# Mutating an antibody Fv against a GntR family regulator

An arginine stood out near the C-terminus of the target, a long, charged side chain amid alanines and glycines. The target was a GntR family transcriptional regulator from Streptomyces uncialis, possibly a single domain of it, and the binder was an antibody Fv. Every structure and binding effect described here was computed rather than measured.

Target sequence: MSYGPDDQIERDAPDAPYEQLAEILRARIARGDWKPDRALTAETRLSGEYKLSRPTIRRAIDALVDAGLVYRVPGRGAFVTARGAGGDT

Starting Fv: VH: EVQLVESGGGLVQPGGSLRLSCAASGYSLRHANINWVRQAPGKGLEWVGDIIIFFGYTNYNQNFKDRFTISRDKSKNTAYLQMNSLRAEDTAVYYCARLVVLLLGQQALGYWGQGTLVTVSS VL: DIQMTQSPSSLSASVGDRVTITCRASESISGLYGNNLNWFQQKPGKAPKLLIYSASTLQSGVPSRFSGSGSGTDFTLTISSLQPEDFATYYCHQIGYSSAAFGQGTKVEIK

Structure prediction before any mutation:
Amino acid sequence: MSYGPDDQIERDAPDAPYEQLAEILRARIARGDWKPDRALTAETRLSGEYKLSRPTIRRAIDALVDAGLVYRVPGRGAFVTARGAGGDT
Amino acid sequence: EVQLVESGGGLVQPGGSLRLSCAASGYSLRHANINWVRQAPGKGLEWVGDIIIFFGYTNYNQNFKDRFTISRDKSKNTAYLQMNSLRAEDTAVYYCARLVVLLLGQQALGYWGQGTLVTVSS
Amino acid sequence: DIQMTQSPSSLSASVGDRVTITCRASESISGLYGNNLNWFQQKPGKAPKLLIYSASTLQSGVPSRFSGSGSGTDFTLTISSLQPEDFATYYCHQIGYSSAAFGQGTKVEIK
């Protein structure tokens, strides 16, 4: 159930792949892989890294936006919030 | 239209416990950041803490950390406020509010419930 | 944790008056694109309503007579020409890294 920043997607797990990815990306943000107000890895690269469709990646990022951890800038991508980067470091 | 609904308020004696719930009608709170805010009669707003329902990550106002616990049920998309060792000064309307991410990553409590009254009295 | 100090605690004003409310943070509010300093209006028996976010940006549907300014530790809400529906209590609110805080509120009453 709990996902770390280096975990991979488990297709047989009860959580949907996009929710697993949202947990992994939250953990990566908390570890400091992306700094506040800096861009996340592009959706196309995340799609390749996790072997998930781009709509699935987008849905995971939308979950992080709902949680207040990420925001989108049209035409520029997804960014870590200045205040959502906190957590378990 | 998103409507947040608090429930579980009521009359409780000093030293008692009470659990409040926050849910939404018409929309899922599954990934939401939910904040608990209270207001004693005739007094100002006081932030109690928050939770991200899906992740279970919480933050607390230090004044409440020893007596209040924020939790959730992920399957019901519901946030809870467990209040223990209640005192007369805990008498207040308790609101839940949803964090929104606004222009350029700015954050605000954009959606509020109507509140539930907790009265701590002999 | 950041504490927010609001002044005045209350004021009396007439319709048409210019009203200014201040809020001071105990520490500078950080952020690359500004701050998470917000202003709320609350009428008796109602939940607070967001007026201004990011110190100076009006929420959708909020009349232009409301304005916000400030940065760092010092912030101001201004009502340029007070209307009957503006008699309410106003709160500043800050969202910190792992905390949040409200000012103690400013009640705006009819003179």

Binder residues are marked heavy or light, with sequential numbering along each chain instead of an antibody scheme. In the starting model, the first two heavy-chain loops lay against the target helices bearing E19 and A67, while the light chain reached target D37, Y71 and that arginine, R83. Each variant was compared with the parent, the best design up to that point.

## Heavy Q107Y

The heavy Q107Y variant's predicted affinity for the target decreased, and the parent was kept. In CDR-H3, the glutamine had hydrogen-bonded to the backbone of target G68. Tyrosine rested against target R83 instead, while light Y97 gained contact with target A82 and light L32 lost its hydrogen bond to target D37. The bulky ring may have been hard to accommodate.

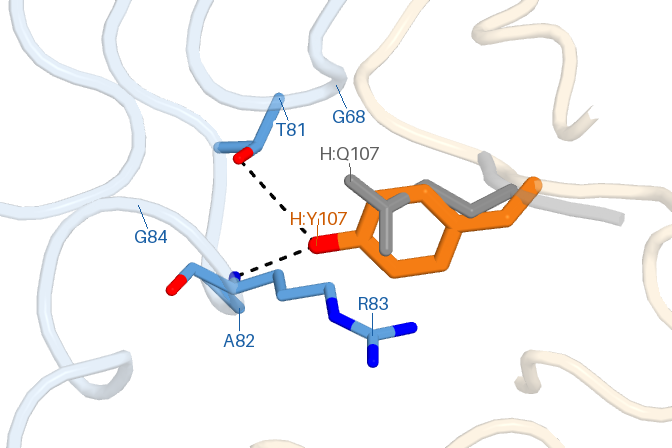
Heavy Q107Y is shown with the old side chain in gray, the new one in orange, and target G68 and T81 through G84 in blue. Here and below, any dashes link polar atoms that lie close in one sampled model; some don't hold up in repeat predictions, and the text doesn't count them.

## Heavy N33L

Heavy N33L seemed to diminish predicted affinity and was dropped. This CDR-H1 asparagine had only grazed target D66 and A67. Leucine reached target R83, but light I95 and G96 lost their hold on that arginine. New contacts elsewhere with target V73 and P74 apparently did not compensate.

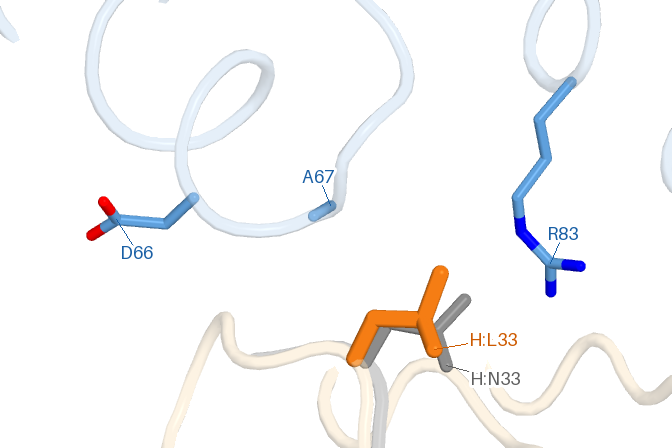
Heavy N33L is shown with target D66, A67 and R83.

## Heavy I52H

Put simply, heavy I52H was predicted to make the binder stick far less tightly, so the parent stayed. The CDR-H2 isoleucine had nestled against target A67 and L69, whereas histidine kept only L69. A flat, polar ring probably suited this hydrophobic patch less well than a branched aliphatic side chain.

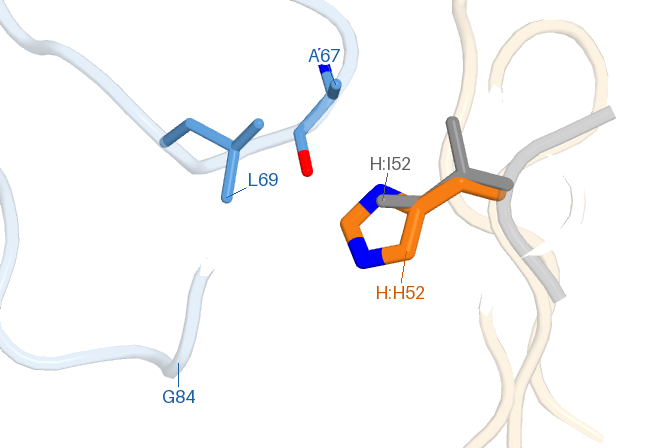
Heavy I52H is shown with target A67, L69 and G84.

## Heavy R98L and light S99R

With heavy R98L and light S99R, computed affinity decreased, and neither was kept. The salt bridge from heavy R98 in CDR-H3 to target D66 vanished, and neither new side chain found a lasting partner on the target. Light I95 and G96 also let go of target R83, which the new CDR-L3 arginine may have repelled. Either mutation could have caused the decline.

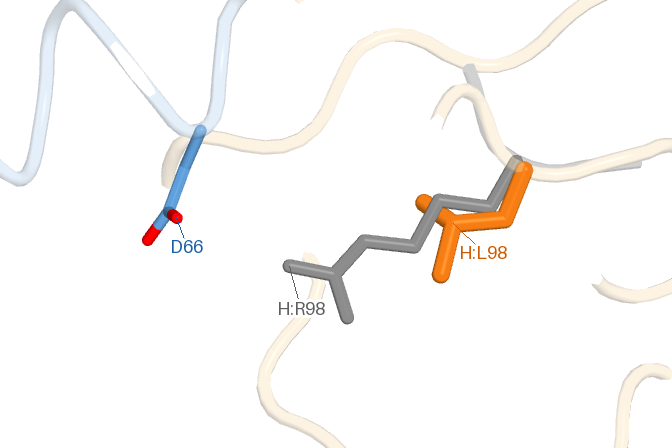
Heavy R98L is shown with target D66.

## Heavy R30F and heavy F54N

Together, heavy R30F and F54N seemed to diminish modelled affinity sharply, and both were discarded. Heavy R30 in CDR-H1 had formed a salt bridge with target E19, and heavy F54 in CDR-H2 had lain across target E19 and E23. Their replacements scarcely reached this helix. Charge pairing and packing disappeared at once, so their costs could not be separated.

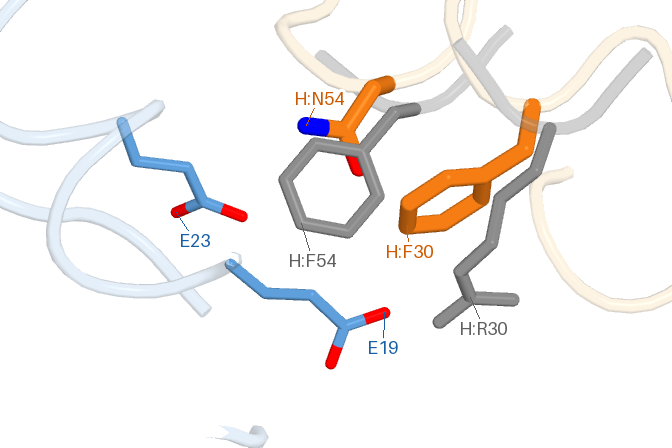
Heavy R30F and F54N are shown with target E19 and E23.

## Light Y33L

Light Y33L made the binder stick more tightly in the prediction, and this variant became the parent. The CDR-L1 tyrosine had leaned on target Y71, whereas leucine only brushed target A82. Although light L32 lost its contacts with target D37, heavy V101 and Q107 now met target T81, and heavy Q107 hydrogen-bonded to the backbone of target R83. The benefit therefore probably came indirectly, from a better seating of CDR-H3.

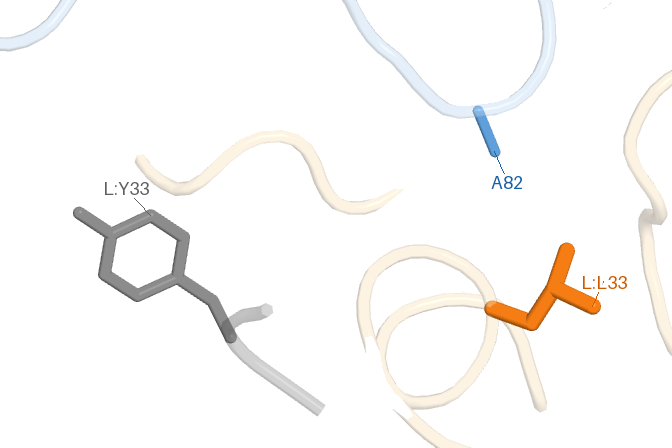
Light Y33L is shown with target A82, the old binder laid onto the new pose.

## Heavy A32L and heavy L104T

The predicted affinity of the heavy A32L and L104T variant decreased, and the pair was set aside. Before and after, heavy position 32 in CDR-H1 lay just within reach of target D66, as did heavy position 104 in CDR-H3 with target Y71. The contacts did not explain the loss.

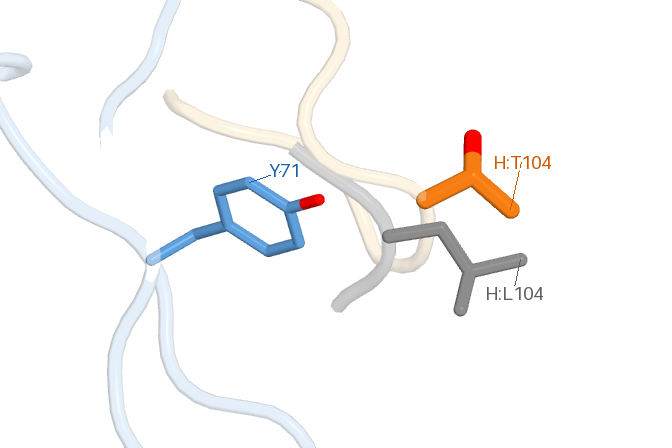
Heavy L104T is shown with target Y71.

## Heavy Q107L

Heavy Q107L seemed to enhance computed affinity and joined light Y33L in the parent. Leucine gave up the glutamine's hydrogen bonds to the backbone of target G68 and R83 but still packed against T81 and R83. Those bonds may have done little to repay the cost of stripping water from an amide. Leucine plausibly fitted the nonpolar parts of these target residues better than the larger tyrosine, though tyrosine had been tried in a different parent.

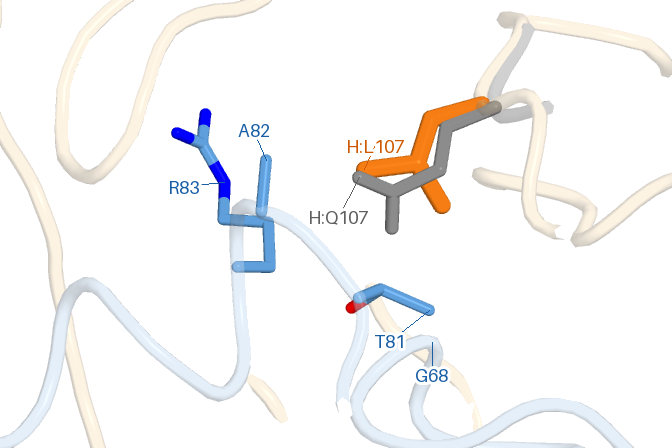
Heavy Q107L is shown with target G68, T81, A82 and R83.

## Heavy F55L and light L33F

In short, heavy F55L with light L33F was predicted to tighten binding, and both were carried forward. In CDR-H2, leucine kept target E23 and R26 but relinquished A22, L64 and A67. Neighboring heavy F54 picked up target A22 and A63, and heavy H31 gained a hydrogen bond to target Y18.

In CDR-L1, phenylalanine spread over target P36, V80, T81, A82 and A85, where leucine had made almost no contact, while light L32 left target A82. This broad packing was a plausible source of the gain, but neither mutation was tested alone.

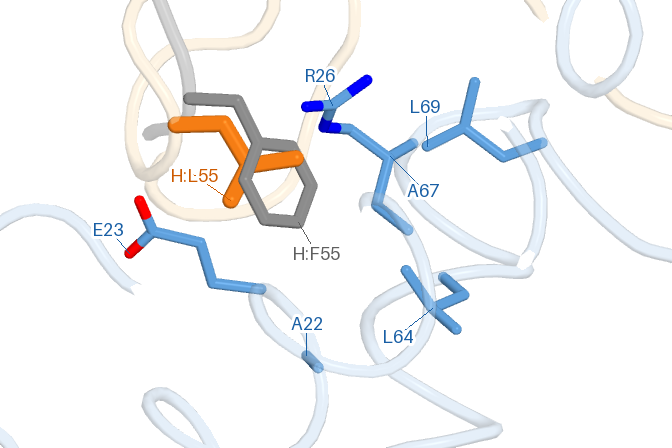
Heavy F55L is shown with target A22, E23, R26, L64, A67 and L69.

## Light S99D

The light S99D variant's predicted affinity was roughly maintained, and the parent was retained. Both residues made a backbone hydrogen bond from CDR-L3 to target R83. Such a bond needs no particular side chain, and the added negative charge formed no salt bridge with the arginine.

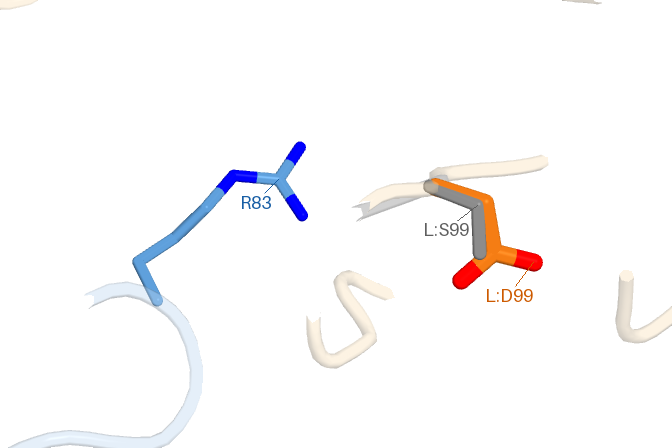
Light S99D is shown with target R83.

## Heavy F54I and light A100M

Heavy F54I with light A100M seemed to diminish expected affinity greatly, and neither was adopted. Isoleucine held target E19 but lost A22 and A63, and heavy R30 and H31 each loosened their contact with target E19. In CDR-L3, methionine settled against target R83, which alanine had hardly reached. Both variants lacking the heavy F54 ring had now fared very poorly, suggesting that it mattered, although each carried a second mutation.

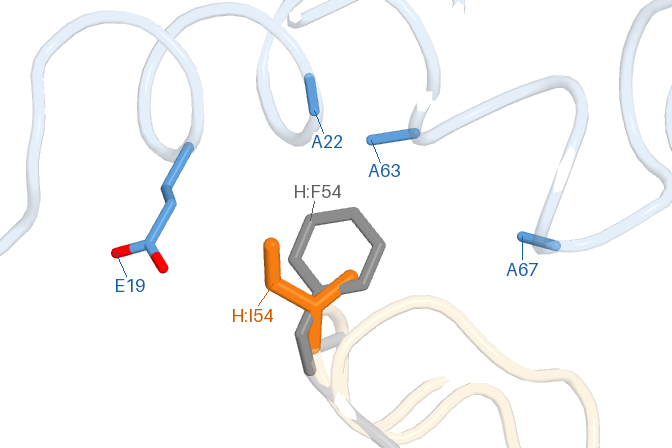
Heavy F54I is shown with target E19, A22, A63 and A67.

## Heavy N33D

Put simply, heavy N33D made the modelled binder stick far less tightly, and it was rejected. Like asparagine, aspartate only skirted target D66, A67 and R83, and heavy H31 gained contact with target D66, so contacts alone did not explain the drop. A negative charge near target D66 may have been costly. Since leucine had also lost ground, the position seemed to prefer a neutral, polar residue.

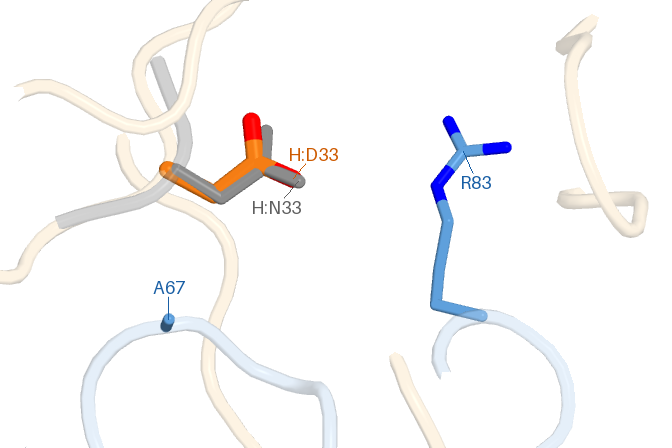
Heavy N33D is shown with target A67 and R83.

## Light F33P

The light F33P variant's computed affinity was about the same, so phenylalanine stayed. Proline retained target P36, T81 and A82 but not V80 or A85, while light L32 moved from target P36 and D37 to A82. A compact nonpolar ring apparently served about as well as an aromatic one.

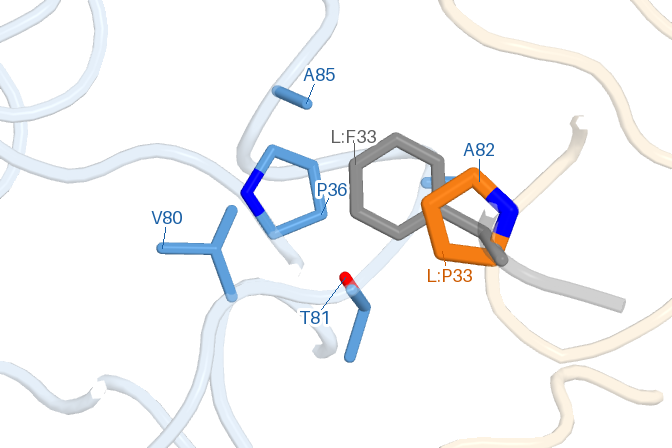
Light F33P is shown with target P36, V80, T81, A82 and A85.

## Heavy D50T

Heavy D50T seemed to diminish predicted affinity and was not kept. The CDR-H2 aspartate had formed a salt bridge with target R83. Threonine made no persistent contact, and the binder adopted a different pose, suggesting that the charge pair had helped to orient it.

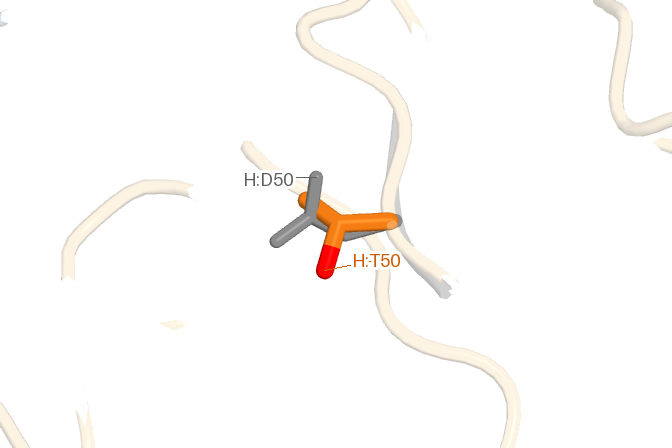
Heavy D50T is shown with the old binder laid onto the new pose and no target residue near enough to draw.

## Light L32P

Light L32P was predicted to leave the binder sticking much as before, and the parent stood. The CDR-L1 leucine had touched target P36 and D37, whereas proline kept only P36. Heavy V101 also lost target T81, and light Y97 lost target A85, so these contacts appeared dispensable here.

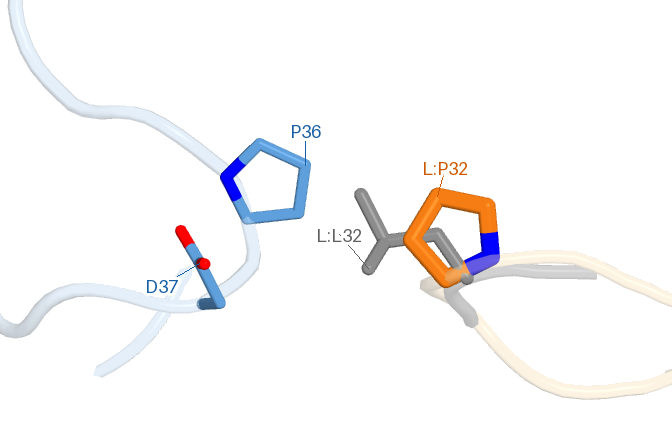
Light L32P is shown with target P36 and D37.

## The resulting design and the target's preferences

The best design was the parent formed by heavy F55L and light L33F. It differed from the start by heavy F55L, heavy Q107L and light Y33F, the last reached by way of leucine, and its predicted binding was far better, with a confidently modelled interface.

Final Fv: VH: EVQLVESGGGLVQPGGSLRLSCAASGYSLRHANINWVRQAPGKGLEWVGDIIIFLGYTNYNQNFKDRFTISRDKSKNTAYLQMNSLRAEDTAVYYCARLVVLLLGQLALGYWGQGTLVTVSS VL: DIQMTQSPSSLSASVGDRVTITCRASESISGLFGNNLNWFQQKPGKAPKLLIYSASTLQSGVPSRFSGSGSGTDFTLTISSLQPEDFATYYCHQIGYSSAAFGQGTKVEIK

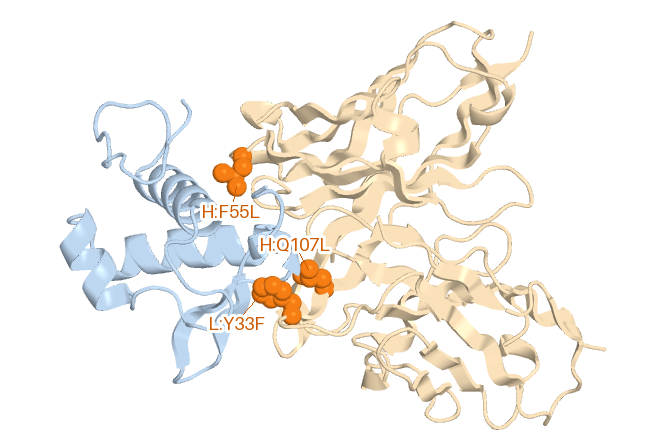
The whole final complex is shown with the target in pale blue, the binder in pale orange and the side chains that differ from the start as orange spheres.

Along the target helices, the predictions favored an aliphatic heavy I52 against target A67 and L69. On the evidence of paired mutations, they also favored an aromatic heavy F54 and arginines at heavy 30 and 98, first seen opposite target E19 and D66. Heavy H31 supplied hydrogen bonds, and leucine sufficed at heavy 55.

Around target R83, they favored an acidic heavy D50, leucine at heavy 107 and backbone hydrogen bonds from light G96, Y97 and S99. A nonpolar phenylalanine or proline at light 33 covered the nearby patch at target P36 and A82. The changes to avoid were histidine at heavy 52, tyrosine at heavy 107, leucine or aspartate at heavy 33, and mutations that removed salt-bridging side chains or pulled CDR-L3 away from target R83.